Interviewer: What surface does the binder cover on this target, a DUF4232 domain-containing protein from Streptomyces?

Designer: An exposed strand and its neighbouring loops, mixing hydrophobic side chains with a histidine and several arginines. The structures are models, so every effect on binding is a prediction rather than a measurement.

Interviewer: The target sequence is: MKPNRTRAALAALAATGLLASGCAQTAGSRMDGQGQMAANGTDGTPWCATSDLSASLRQLNPAAGNRYTVLVLTNTSGHSCRTQGWPGLQLVDADGRNLHTMVIRDRSRTPKQLTLTPGDSAWSGLHTSQVPGEADPVDGGCRPEPERLEVIPPDSRTRLEVAWVAGEVCNCGRIDAWPLREGWGPRD

The starting minibinder, 91 residues long, is: MTEEEKLIDEKLKKKIKEFKDKGVEIIIKISPEVLKSISFLDHIYRLFEDNGFDVLAFEIIEPPSEEEKKELEEEEEENEYKIRILIEKKK

How do they fit together?

Designer: The binder's second strand pairs with the target's Val103 and Arg105 through backbone hydrogen bonds. Its third helix lies over the target's His100, Met102 and Cys172.

Interviewer: The first step is K20F. What would you expect it to do to binding?

Designer: Probably weaken it. The binder's Lys20 sits in a loop without a lasting target contact, yet with phenylalanine the complex cannot be modelled confidently. The contacts don't explain why.

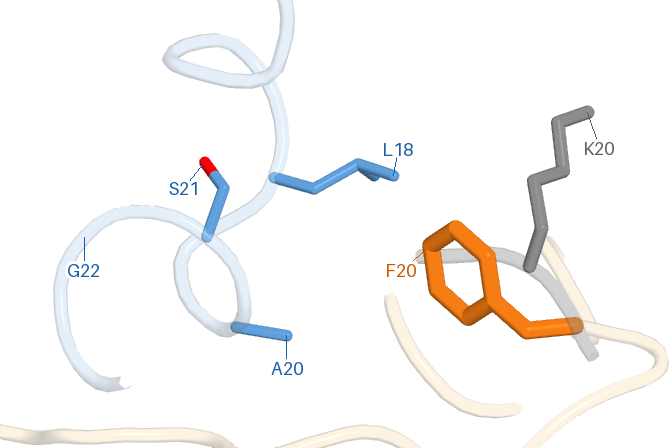
K20F near the target's Leu18, Ala20, Ser21 and Gly22, with the old side chain gray, the new one orange and target residues blue. Here and below, any dashes link polar atoms that lie close in one sampled model; the description keeps to bonds found in a majority of the models.

Interviewer: I'm deciding whether to order S39E. Does it bind better or worse than the starting design?

Designer: Worse, by prediction. Ser39, in the binder's third helix, hydrogen-bonds to the target's Glu134. Glutamate would put one negative charge beside another, which may be why no reliable pose emerges.

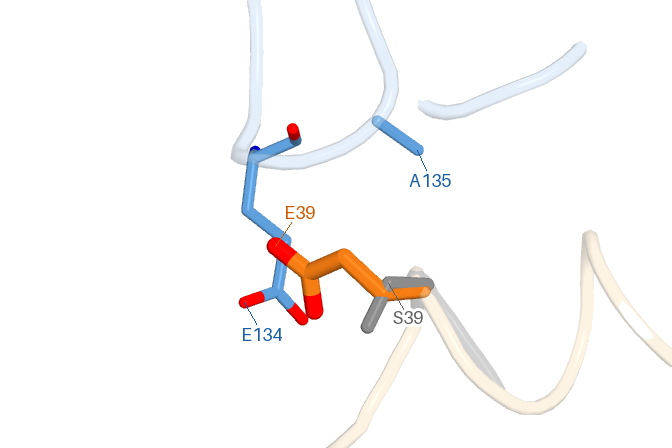
S39E laid onto the earlier pose, beside the target's Glu134 and Ala135.

Interviewer: Should I prioritize D42N?

Designer: No, predicted binding falls. Asp42, on the same helix, hydrogen-bonds to the target's His100, forms a salt bridge with Arg143 and rests against Cys172. Asparagine has a similar shape but no charge, so it may surrender the bridge and gain nothing in return. Its pose is uncertain.

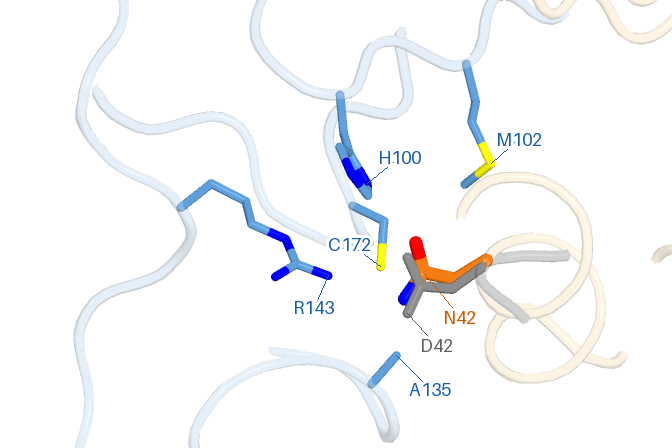
D42N laid onto the earlier pose, among the target's His100, Met102, Ala135, Arg143 and Cys172.

Interviewer: Describe how R46M binds compared with the starting design.

Designer: More weakly, the models suggest. The binder's Arg46, one turn further along, leans on the target's His100 and lies near Arg143. Removing that like-charge pairing might seem helpful, but the methionine variant finds no convincing placement, so the cause stays unclear.

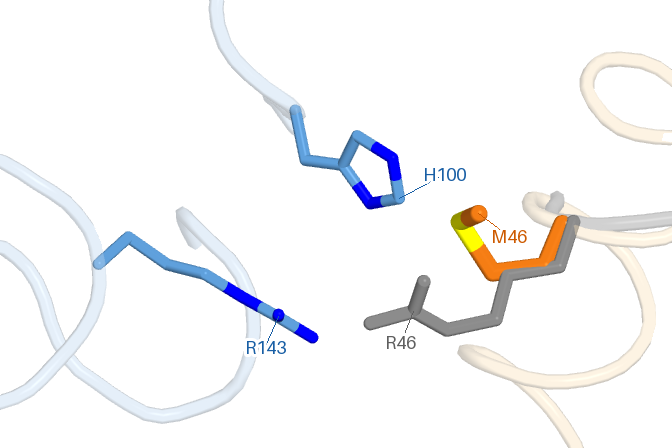
R46M laid onto the earlier pose, near the target's His100 and Arg143.

Interviewer: How does F58T fare?

Designer: Far worse, as computed. Phe58, in the binder's second strand, presses against the target's Met102 while its backbone pairs with Val103. Threonine suits strands but offers much less hydrophobic surface, and the pose becomes unreliable. The ring probably helps anchor the pairing.

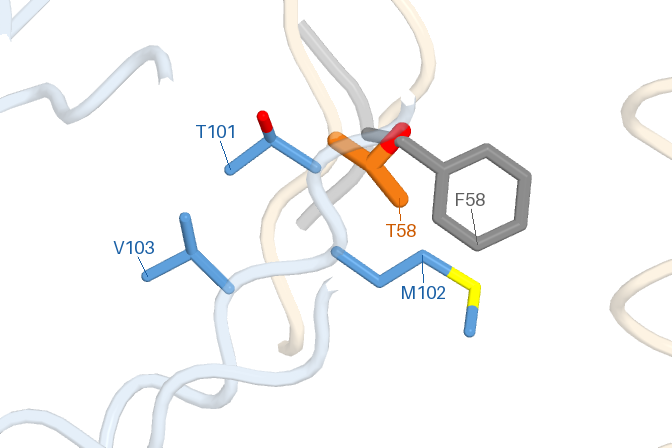
F58T laid onto the earlier pose, opposite the target's Thr101, Met102 and Val103.

Interviewer: Is V24A enhancing, neutral or detrimental for affinity?

Designer: Enhancing, in the prediction. Val24, in the binder's first strand, only grazes the target's Leu18, and alanine makes no persistent contact. The binder shifts position, so the benefit may be indirect. This variant becomes the current lead.

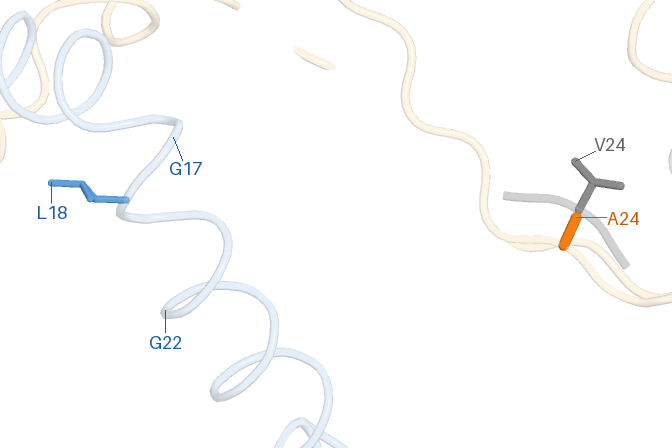
V24A near the target's Gly17, Leu18 and Gly22.

Interviewer: What would you expect from adding S65T?

Designer: Probably much weaker binding. At this binder loop position, serine and threonine both just brush the target's Arg107. But the pose moves: the binder's Tyr45 loses its hydrogen bond to the backbone of the target's Thr101, and the binder's Glu62 comes away from the target's Ile104. Threonine's branching may disturb the loop.

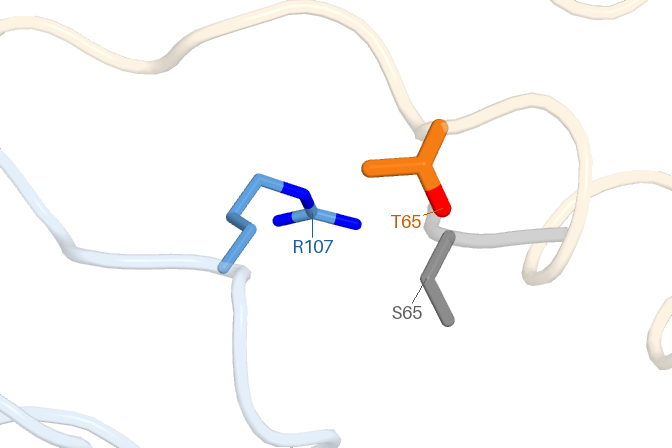
S65T beside the target's Arg107.

Interviewer: If I order E62P, is it better or worse than the current lead?

Designer: Better; modelled binding improves. Glu62, just after the binder's second strand, touches the target's Ile104 and Arg107 and makes two hydrogen bonds with Arg107. Proline keeps the one made by its own backbone and nestles against Arg105 and Arg107. As the pose adjusts, the binder's Pro64 also meets Arg107. The ring may hold the loop in a helpful shape. E62P joins V24A in the current lead.

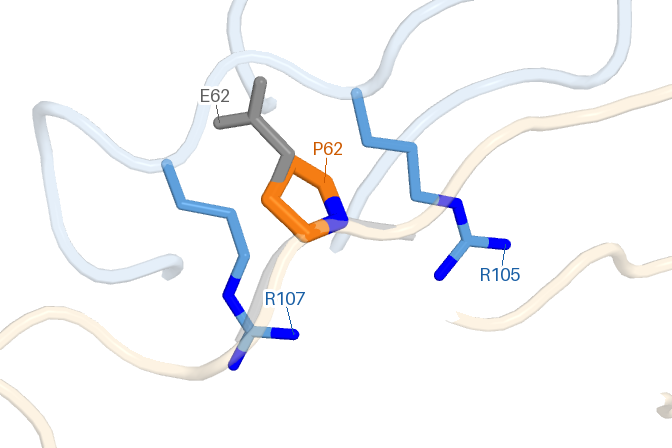
E62P beside the target's Arg105 and Arg107, with the old binder laid onto the new pose.

Interviewer: Should I prioritize P62L at that same position?

Designer: No, predicted binding falls sharply. Leucine keeps the backbone bond to the target's Arg107, but in a shifted pose it lies against Ile104 instead of the two arginines. Since glutamate and leucine both trail proline, its rigidity and shape probably matter more than hydrophobicity alone. Pro62 stays.

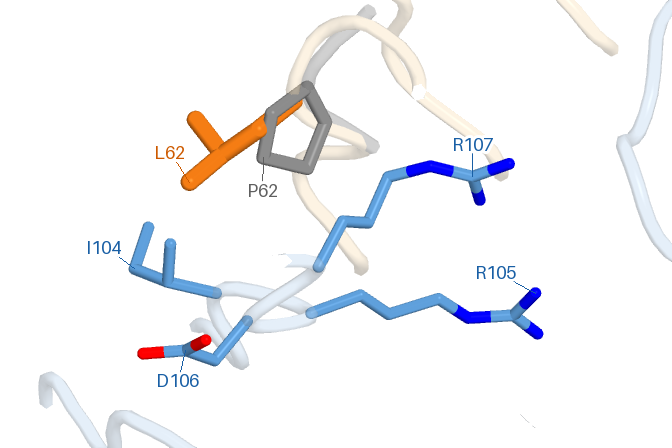
P62L near the target's Ile104, Arg105, Asp106 and Arg107, with the old binder laid onto the new pose.

Interviewer: Describe how D42M binds relative to the current lead.

Designer: More tightly, by prediction. In that lead, the binder's Asp42 no longer bridges to the target's Arg143 and only hydrogen-bonds to His100. Methionine instead settles against His100 and Cys172. The pose changes, and the binder's Glu88 gains a salt bridge to the target's Arg159. A long, flexible nonpolar chain may supply packing that asparagine could not, although asparagine was tried in a different background. D42M is carried forward.

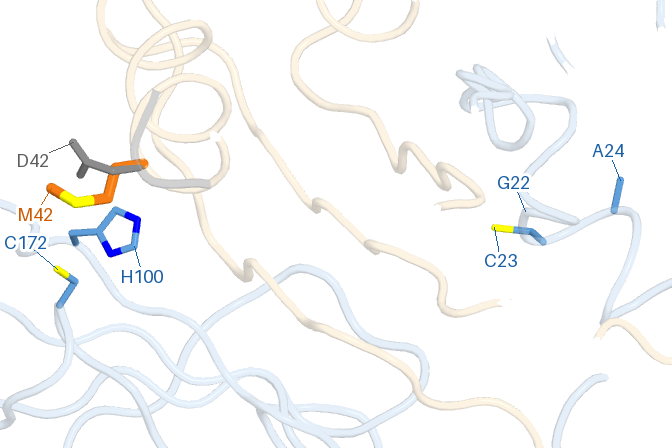
D42M among the target's Gly22, Cys23, Ala24, His100 and Cys172.

Interviewer: Briefly, how does I28V fare?

Designer: About equally, as modelled. In the current lead, this position in the binder's first strand has no regular target contact, and valine adds none. The binder shifts and its Leu86 reaches the target's Arg157, without a clear benefit. Ile28 stays.

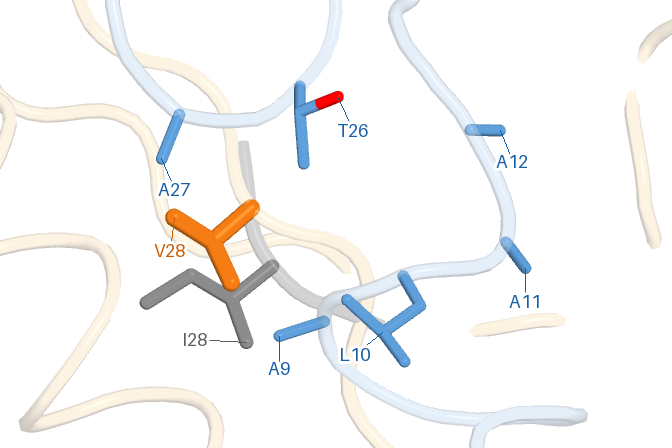
I28V near the target's Ala9 to Ala12, Thr26 and Ala27.

Interviewer: Classify E25R: enhancing, neutral or detrimental?

Designer: Detrimental, as computed. Glu25, also in the binder's first strand, skims the target's Arg157, while arginine makes no lasting contact, perhaps because the like charges repel. The interface rearranges too. The binder's Tyr45 trades hydrogen bonds to the target's Gln90 and Leu99 backbone for one to the Thr101 backbone. The binder's Met42 replaces its Ile60 against the target's Met102, and its Glu49 bonds to His100. Those gains apparently don't cover the losses.

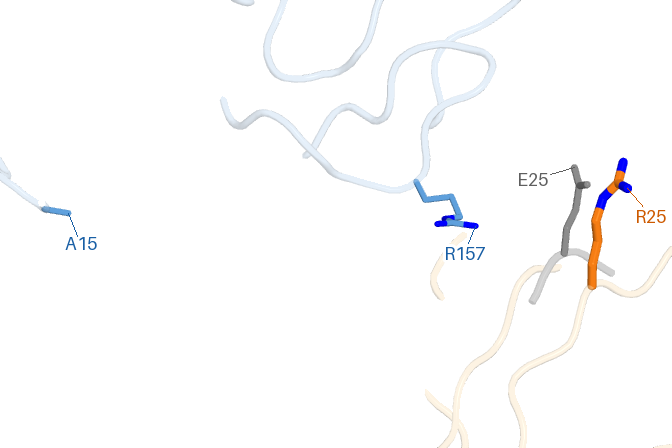
E25R near the target's Ala15 and Arg157.

Interviewer: What would you expect E75S to do, if anything?

Designer: Probably nothing to binding. Neither side chain engages the target from this binder loop, which fits a neutral result even though the pose moves. The current lead stands.

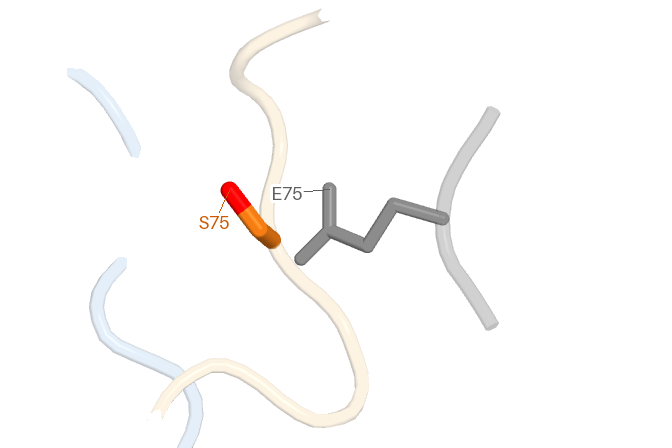
E75S with the old binder laid onto the new pose, and no target residue close enough to draw.

Interviewer: Would G23I be a better or worse order than the current lead?

Designer: Neither; predicted binding is about the same. Gly23, in the binder's first strand, scarcely reaches the target's Arg157. Isoleucine does rest against it in a shifted pose, but that contact seems to add little. Glycine stays.

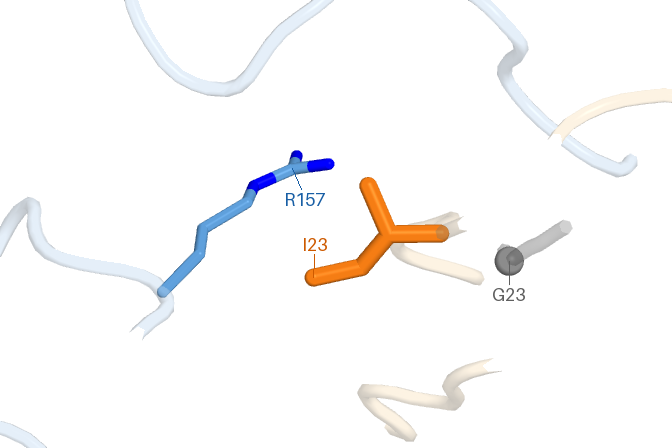
G23I beside the target's Arg157.

Interviewer: Should I prioritize V55I?

Designer: No particular reason; modelled binding is essentially unchanged. Both side chains, on the binder's second strand, only graze the target's Gln90 and Asn98. The pose moves and the binder's Leu56 meets the target's Arg157, again without a clear gain, so Val55 stays.

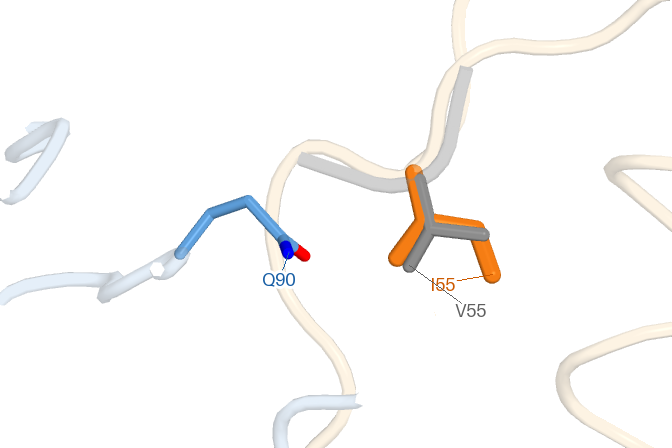
V55I near the target's Gln90, with the old binder laid onto the new pose.

Interviewer: Which design comes out best overall?

Designer: The one carrying V24A, D42M and E62P. It is predicted to bind far better than the start, with a confidently modelled interface.

Its sequence is: MTEEEKLIDEKLKKKIKEFKDKGAEIIIKISPEVLKSISFLMHIYRLFEDNGFDVLAFEIIPPPSEEEKKELEEEEEENEYKIRILIEKKK

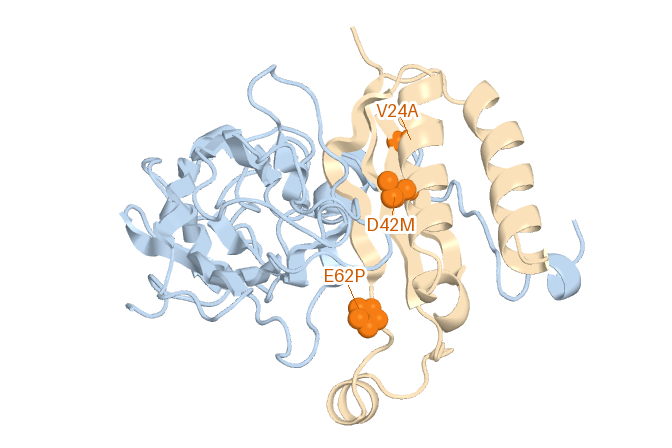
The final complex, with the target pale blue, the binder pale orange and the mutated side chains as orange spheres.

Interviewer: So what does this target want from a binder?

Designer: The predictions favor a strand paired with the target's Val103 and Arg105, with large hydrophobic side chains, the binder's Phe58 and Ile60, covering the target's Met102 and Ile104. On the helix, they favor nonpolar Met42 against the target's His100 and Cys172, with Tyr45 hydrogen-bonding to the target's Gln90 and Leu99 backbone. They also favor proline at binder position 62, against the target's Arg105 and Arg107, and small alanine at binder position 24.

In the final model, the binder's Glu59, Glu68 and Glu88 pair with the target's Arg105, Arg107 and Arg159, and its Leu56 and Leu86 cover the target's Ile152, though no step tests these residues directly.

The predictions discourage shrinking the binder's Phe58, replacing its Pro62 with leucine or branching its Ser65. They also argue against placing like charges by the target's Glu134 or Arg157, and against K20F, D42N and R46M, at least in the starting design. Extra contact with Arg157 alone brings no clear predicted gain.